# Side-chain swaps in a nanobody against ribosomal protein uL18

The target was uL18, a protein of the large ribosomal subunit of Dictyoglomus turgidum.

Target sequence: MIIKRSRKELRRIRHLRIRKKITGTPERPRLAVYKSLRYIYAQIIDDTKGHTLVAASSLEKELRSQLKSTKNIEAAKLVGEVIAKRALEKGIKRVVFDRGGFLYHGKVKALADSARAAGLEF

Starting nanobody (VHH): EVQLVESGGGLVQAGGSLRLSCAASGSISSFRSVGWYRQAPGKQRVVVASIFGDGSIYYSNSVKGRFTISRDNAKNTVYLQMNSLKPEDTAVYYCWLRNRGFRDYWGQGTQVTVSS

Folding the sequences together gives this model.
């Protein structure tokens, strides 16, 4: 019986259920944030189709040229502003925010606040 | 360094109007964005309206059609015209400016109280 021998699988299933309290739909896609060592990323995702609808990252030349650092608070503010403006250009006004397992402060909060200031609702 | 001073708050009955002003020291023509936030008792500060350097304007859903943000570069001033006020608009209203280096500046706040 695979379930009894897959304690890791059971923990993963519980983890996935907790994480899926935040699900993106076409009417309200998911704004997801990821921070790497060098860059900050945002995606707006339709989870029903597994499609990224809009993305922005401080890796992009266009954004990177406006920044002294691609990973600080200022980069998060720019990425938040850009993801929101790109979303609105595609008619996406409302999202559900997925903080990606990060705490809601610092860079994550700065990104979210900038996205709201630029017109995204969540 | 930029200093922002709000004025125009006060007590008003539901359905009434107020106009908030924010005077900025220094030129606001070099900003990335300017706008208004509000903070109701026990809640976090949230955006109400924003003007960006490219001229685009955002309003939160709760104020669309009732509030109008504008600016007067000659007077170095940002305005928020608030019409059809509701009790849920009661908050401290803060002027906000983000410069091109992404530094945020805030005013001291002005109280708006809407009675039913």
């Amino acid at each position: 019986m695979i379930i009894k021998r897959s304690r890791k699988e059971l923990r993963r299933i519980r983890h996935l259920r907790i994480r899926k309290k935040i699900t993106g739909t076409p009417e309200r896609p998911r704004l997801a944030v990821y921070k790497s060592l060098r860059y900050i990323y945002a995606q707006i995702i339709d989870d029903t189709k597994g499609h990224t609808l809009v993305a922005a990252s401080s890796l992009e030349k266009e954004l990177r040229s406006q920044l002294k650092s691609t990973k600080n608070i200022e980069a998060a503010k720019l990425v938040g502003e850009v993801i929101a403006k790109r979303a609105l250009e595609k008619g996406i006004k409302r999202v559900v925010f997925d903080r990606g397992g990060f705490l809601y402060h610092g860079k994550v909060k700065a990104l979210a606040d900038s996205a709201r200031a630029a017109g995204l609702e969540f | 360094e930029v200093q922002l001073v709000e004025s125009g708050g006060g007590l008003v009955q539901a359905g009434g109007s107020l106009r908030l002003s924010c005077a900025a020291s220094g030129s606001i023509s070099s900003f990335r964005s300017v706008g208004w936030y509000r903070q109701a008792p026990g809640k976090q500060r949230v955006v109400v309206a924003s003007i960006f350097g490219d001229g685009s304007i955002y309003y939160s859903n709760s104020v669309k059609g009732r509030f109008t943000i504008s600016r007067d570069n000659a007077k170095n001033t940002v305005y928020l015209q608030m019409n059809s006020l509701k009790p849920e608009d009661t908050a401290v209203y803060y002027c906000w400016l983000r410069n091109r280096g992404f530094r945020d500046y805030w005013g001291q706040g002005t109280q708006v109280t809407v009675s039913s």

The site was largely helical, with charged target residues such as Lys77, Glu81 and Lys85 alongside the nonpolar Leu78, Ala117 and Ala118. Numbering is sequential along each chain and follows no antibody scheme.

All structures and effects on binding were computational predictions, not measurements. Each step altered the incumbent, the best design so far, and was ranked against it.

## Step 1: Val34Met

Binder Val34, in CDR1, had no lasting contact with the target. With methionine there, the design ranked better and became the incumbent. Met34 made no lasting contact either, but binder Arg32 now packed against target Glu81, so the benefit may have been indirect, through the positioning of CDR1.

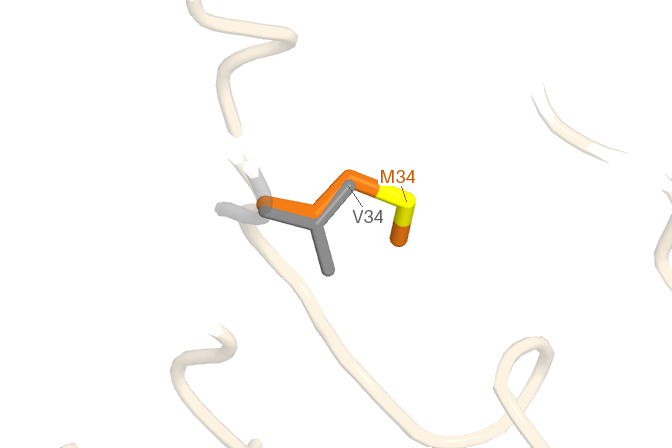
Val34Met, with the old side chain gray and the new one orange; target residues, blue in other close-ups, are too distant to appear. In every panel, a dashed line is a polar contact in that particular model; the text goes by what most predictions agree on, which may be fewer bonds.

## Step 2: Tyr58Phe

This swap removed the hydroxyl from CDR2 Tyr58, which rested against target Leu88. The variant ranked worse. Phe58 lay on target Ala118 and Gly119 instead, and binder Arg32 lost its packing against target Glu81. The hydroxyl may have helped to orient the ring.

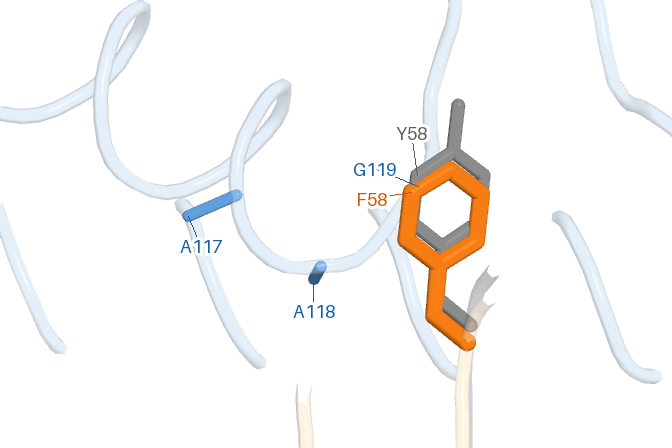
Tyr58Phe beside target Ala117, Ala118 and Gly119.

## Step 3: Arg32Leu/Phe102Leu

In CDR1, Arg32 hydrogen-bonded to target Gln66 and formed a salt bridge with Glu81. In CDR3, Phe102 covered target Glu74, Lys77, Leu78 and Glu81. The double swap ranked far worse and could not be placed reliably on the target. Leucine cannot make arginine's polar bonds, a plausible cause, although neither swap was tested alone.

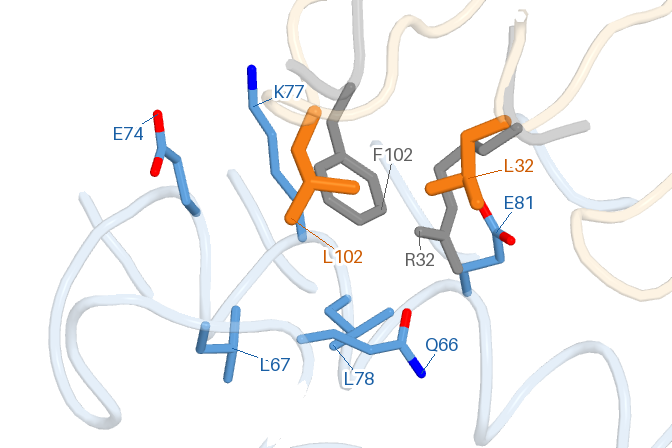
Arg32Leu/Phe102Leu with target Gln66, Lys77, Leu78 and Glu81.

## Step 4: Ser33Leu/Phe102Leu

CDR1 Ser33 only grazed target Glu81, while binder Phe102 lay along the target helix from Glu74 to Glu81. Leucines at both positions ranked about the same, and the incumbent stayed.

Leu33 packed against target Glu81 and Ala118. Leu102 touched target Glu74 and Leu78, and its backbone hydrogen-bonded to Lys77. Binder Tyr37 and Ser50 gained contacts with target Ala117 and Ala118, respectively, but binder Asp54 approached the like-charged target Glu89. Gains and costs may have cancelled.

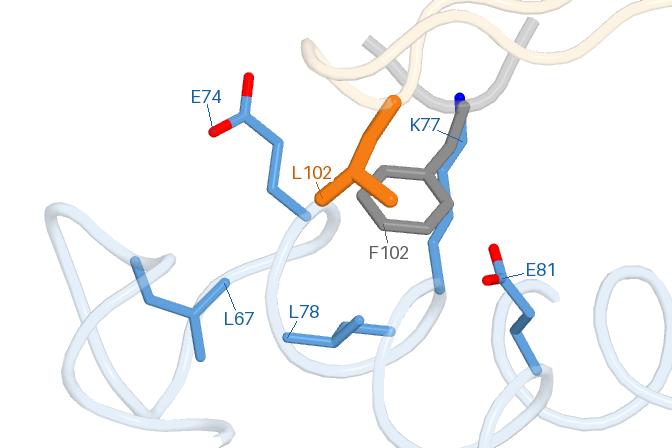
Phe102Leu with target Glu74, Lys77, Leu78 and Glu81.

## Step 5: Arg32Tyr/Phe52Asp

Binder Arg32 bonded to target Gln66 and Glu81, and Phe52 in CDR2 leaned on target Glu81 and Lys85. Replacing both gave a design that ranked far worse, with no dependable binding geometry. Removing a positive charge near Glu81 while adding a negative one probably turned attraction into repulsion.

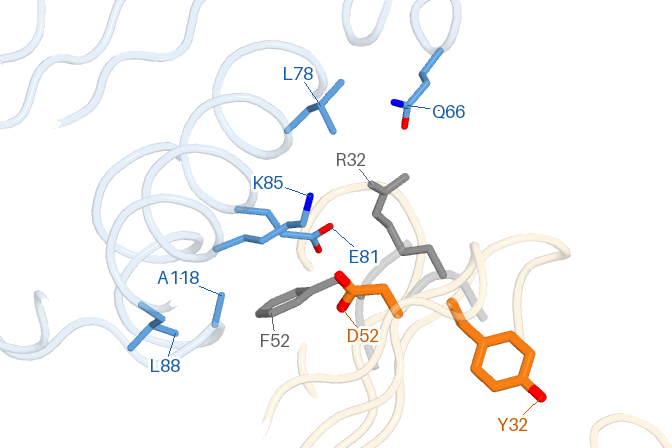
Arg32Tyr/Phe52Asp overlaid on the incumbent's pose, with target Gln66, Glu81 and Lys85.

## Step 6: Ser33Arg

Binder Ser33, at the fringe of target Glu81, became a long, positively charged arginine. The result ranked far worse, and its position on the target was uncertain. Despite the complementary charge, a second arginine beside binder Arg32 may have concentrated too much positive charge in one place.

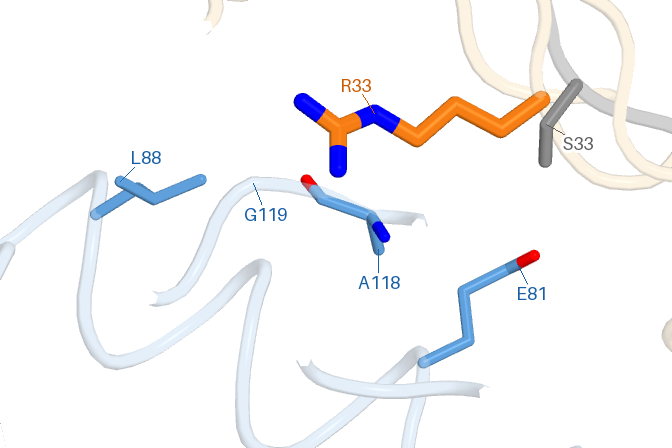
Ser33Arg overlaid on the incumbent's pose, with target Glu81, Leu88 and Ala118.

## Step 7: Arg98Asn/Gly101Tyr

In CDR3, Arg98 formed a salt bridge with target Glu81 and hydrogen-bonded to target Ser114, whereas Gly101 had no regular partner. This pair ranked far worse and yielded no convincing complex. Asparagine, short and neutral, probably could not replace arginine's bonds, though losing glycine's flexibility could also have mattered.

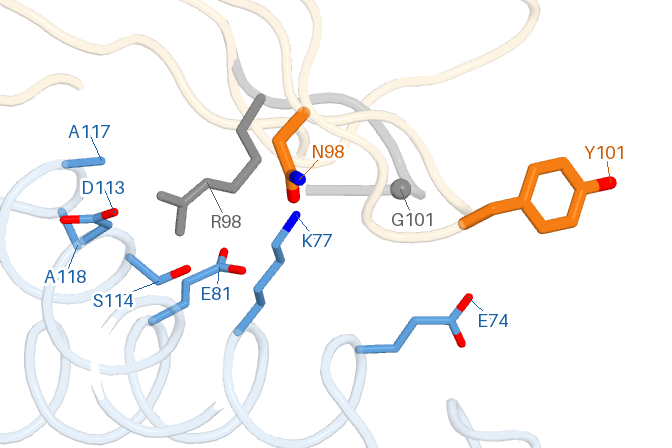
Arg98Asn/Gly101Tyr with target Glu74, Lys77, Glu81 and Ser114.

## Step 8: Phe102Leu/Arg103Lys

Binder Phe102 sat on target Glu74, Lys77, Leu78 and Glu81; its CDR3 neighbour Arg103 made no consistent contact. The variant ranked better, and both swaps were carried forward.

Leu102 still packed against target Glu74, Lys77 and Leu78, and its backbone hydrogen-bonded to Lys77. Lys103 remained unengaged. The smaller hydrophobic side chain may have seated the loop better, but the credit could not be divided between the swaps.

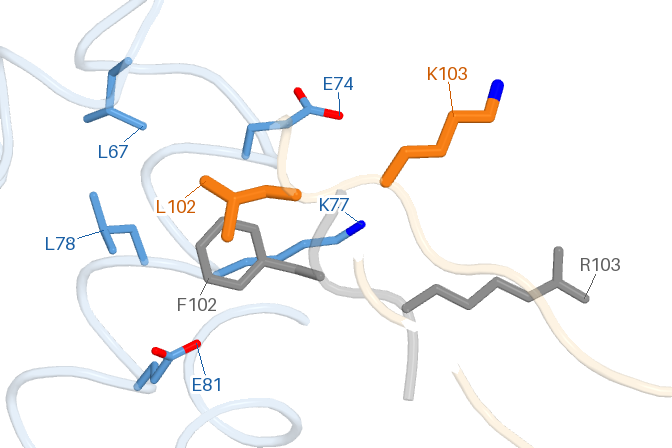
Phe102Leu/Arg103Lys with target Glu74, Lys77 and Leu78.

## Step 9: Gly101Arg/Lys103Asn

Binder Gly101 now brushed target Glu74, and binder Lys103 had no stable partner. Swapping them left the ranking essentially level, so neither change was kept. Arg101 came near the like-charged target Lys68, and Asn103 merely skimmed target Glu74 and Lys77. Neither appeared to add a useful interaction.

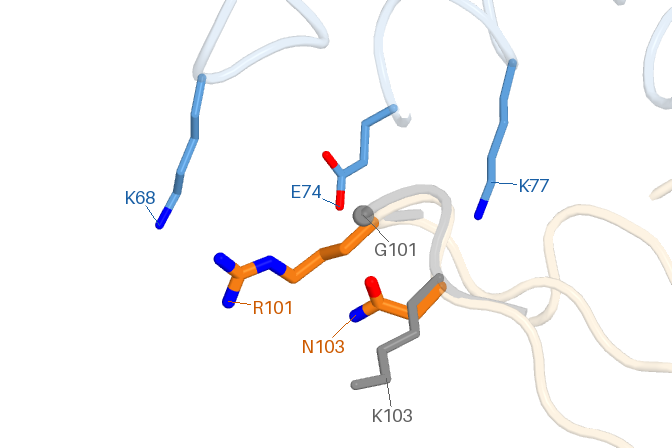
Gly101Arg/Lys103Asn with target Lys68, Glu74 and Lys77.

## Step 10: Phe52Glu

The ring of binder Phe52 lay against target Glu81, Lys85 and Ala118. Glutamate in its place ranked far worse, leaving no trustworthy docked arrangement. Repulsion from Glu81 and the loss of nonpolar surface probably outweighed any attraction to Lys85.

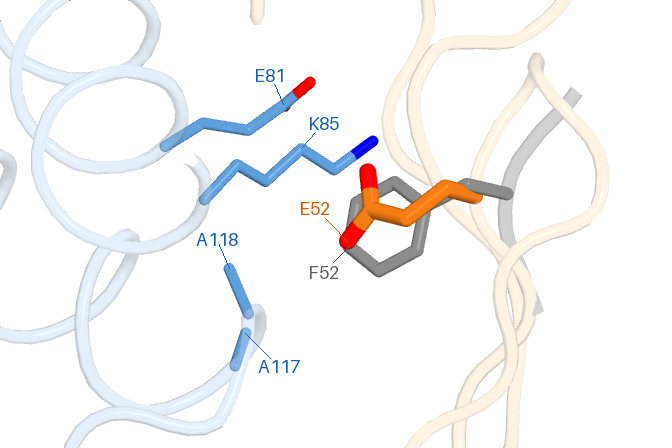
Phe52Glu overlaid on the incumbent's pose, with target Glu81, Lys85 and Ala118.

## Step 11: Asp54Glu/Leu102Gln

CDR2 Asp54 formed a salt bridge with target Lys85, and binder Leu102 packed against target Glu74, Lys77 and Leu78. Together the swaps ranked far worse. Glu54 preserved the bridge, and Gln102 retained the contacts with Glu74 and Lys77 but lost Leu78. That missing hydrophobic contact was the likelier cause, though it was not isolated.

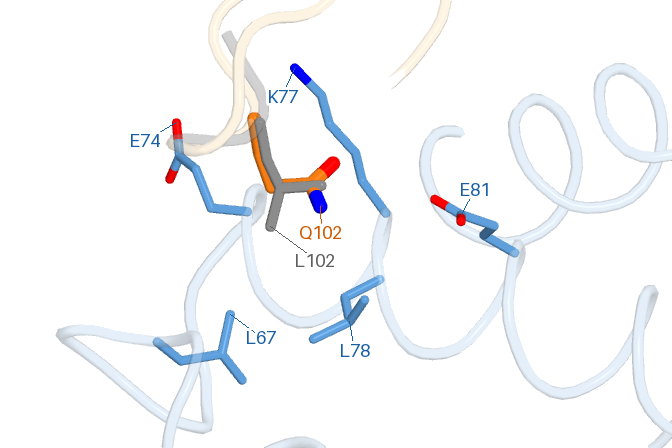
Leu102Gln with target Glu74, Lys77 and Leu78.

## Step 12: Arg32Glu/Ser50Leu

Binder Arg32 engaged target Gln66 and Glu81, while CDR2 Ser50 hydrogen-bonded to the backbone of target Ala117. The design ranked far worse and had no well-defined placement. Glu32 would be expected to repel Glu81, and Leu50 lacked a hydroxyl, so either could have been responsible.

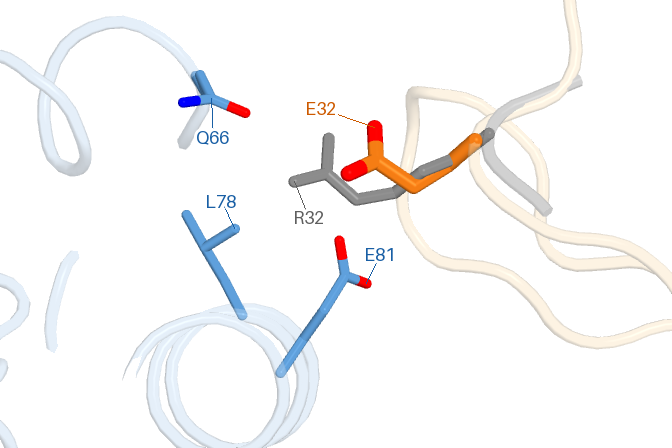
Arg32Glu overlaid on the incumbent's pose, with target Gln66, Leu78 and Glu81.

## Step 13: Ser33Ile/Phe52Leu

Binder Ser33 had no persistent contact in this incumbent, and binder Phe52 covered target Glu81, Lys85 and Ala118. Ranking better, the double swap became the new incumbent.

Ile33 packed against target Glu81, while Leu52 only grazed target Ala117 and Ala118. Binder Arg32 lost its packing on Glu81 but kept the salt bridge. Binder Lys64 and Arg98 gained salt bridges to target Glu121 and Glu81, respectively, and binder Trp96 met target Ala117. Shifting bulk from position 52 to 33 may have let the whole binding face settle more favorably.

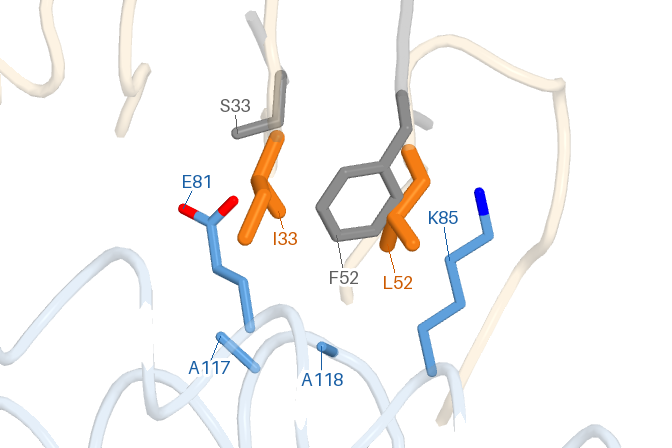
Ser33Ile/Phe52Leu with target Glu81, Lys85, Ala117 and Ala118.

## Step 14: Asp104Met

Asp104 in CDR3 formed a salt bridge with target Lys77. Methionine ranked far worse, and no reliable complex emerged. The acid probably mattered both as a direct partner and as a counterweight to binder Arg98, whose positive charge lay close to that lysine.

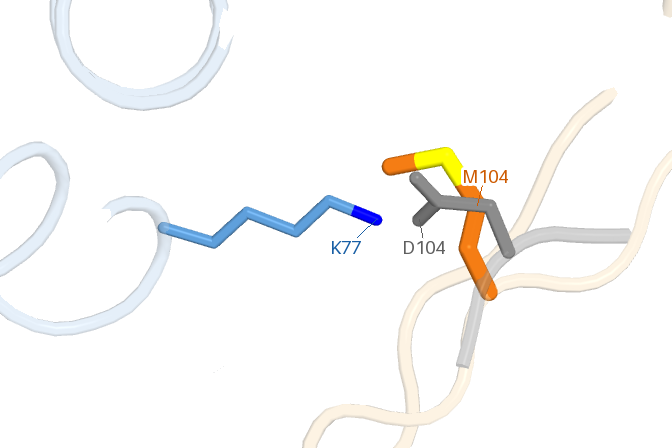
Asp104Met with target Lys77.

## Step 15: Leu102Asp

Aspartate replaced binder Leu102, which rested on target Glu74, Lys77 and Leu78. This variant ranked far worse, its docking unresolved. A carboxylate would cover Leu78 poorly and could repel Glu74, in keeping with the hydrophobic preference suggested by step 11.

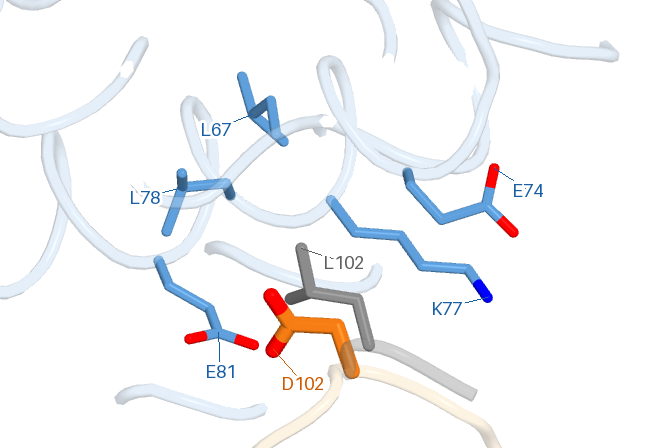
Leu102Asp overlaid on the incumbent's pose, with target Glu74, Lys77 and Leu78.

## Step 16: Arg32Asn/Lys103Asn

Binder Arg32 still linked target Gln66 and Glu81, and binder Lys103 had no settled contact. With two asparagines the design ranked worse. Asn32 hydrogen-bonded to Glu81, but the salt bridge and the Gln66 bond were gone. Binder Asn103 brushed target Lys77 and binder Ile33 reached target Ala117, apparently too little to compensate.

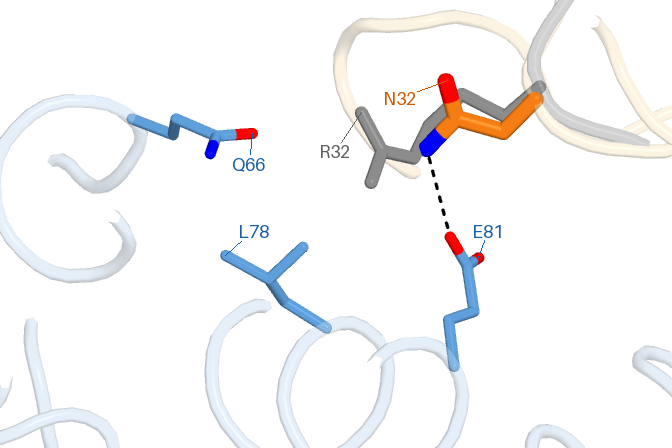
Arg32Asn with target Gln66, Leu78 and Glu81.

## Step 17: Ile33Tyr/Arg98Trp

Binder Ile33 packed against target Glu81. Binder Arg98 lay along target Lys77, bridged to Glu81 and hydrogen-bonded to Ser114. The aromatic pair ranked far worse and could not be positioned with confidence. Lost polar bonds, crowding by the rings, or both could explain this.

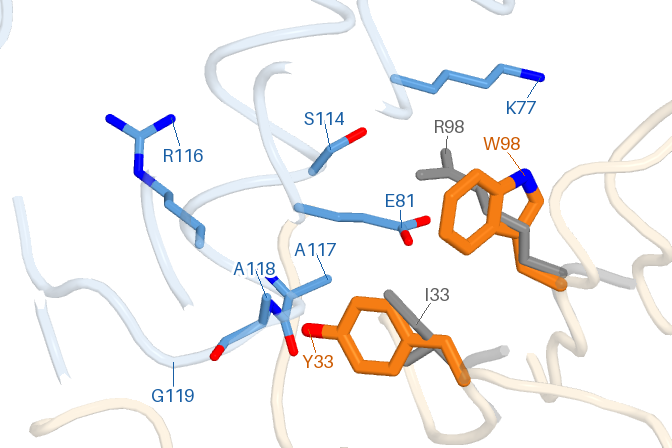
Ile33Tyr/Arg98Trp overlaid on the incumbent's pose, with target Lys77, Glu81 and Ser114.

## The final design: Ser33Ile/Val34Met/Phe52Leu/Phe102Leu/Arg103Lys

The best design combined the swaps of steps 1, 8 and 13. It ranked far better than the starting nanobody, and its interface was predicted with confidence.

Final sequence: EVQLVESGGGLVQAGGSLRLSCAASGSISSFRIMGWYRQAPGKQRVVVASILGDGSIYYSNSVKGRFTISRDNAKNTVYLQMNSLKPEDTAVYYCWLRNRGLKDYWGQGTQVTVSS

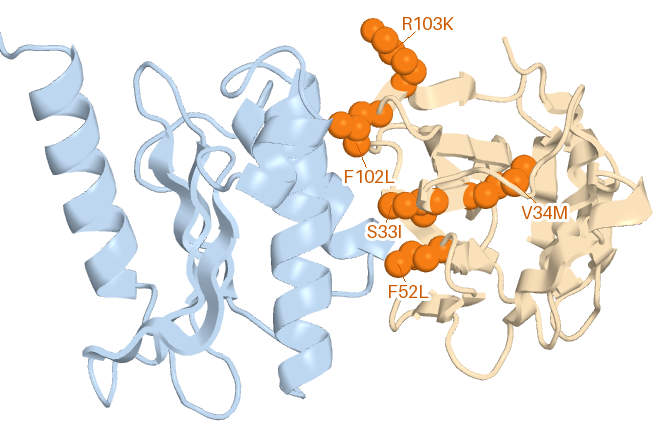
The final complex, with the target pale blue, the binder pale orange and the changed side chains as orange spheres.

## What this target wants from a binder

The predictions favored matched charges along the target helix: binder Arg32 and Arg98 facing target Glu81, and binder Asp104 facing target Lys77. The arginines also hydrogen-bonded to target Gln66 and Ser114, respectively. Around them, the favored binder side chains were medium-sized and hydrophobic: Leu102 over target Leu78, and Ile33 together with Leu52, although each arrived in a double swap. Met34 appeared to help indirectly.

Elsewhere in the modelled interface, binder Val47, Ser50 and Trp96 gathered at target Ala117, and binder Asn61 and Lys64 engaged target Glu121. Binder Tyr58, preferred to phenylalanine, covered target Leu88, Ala118 and Gly119. Binder positions 101 and 103 were peripheral and tolerated some change.

The predictions disfavored an acid at binder position 52 or 102, arginine at 33 and the loss of the acid at 104. Every variant lacking Arg32 or Arg98 also ranked worse or far worse, though always with a second swap present, so both arginines appeared worth keeping.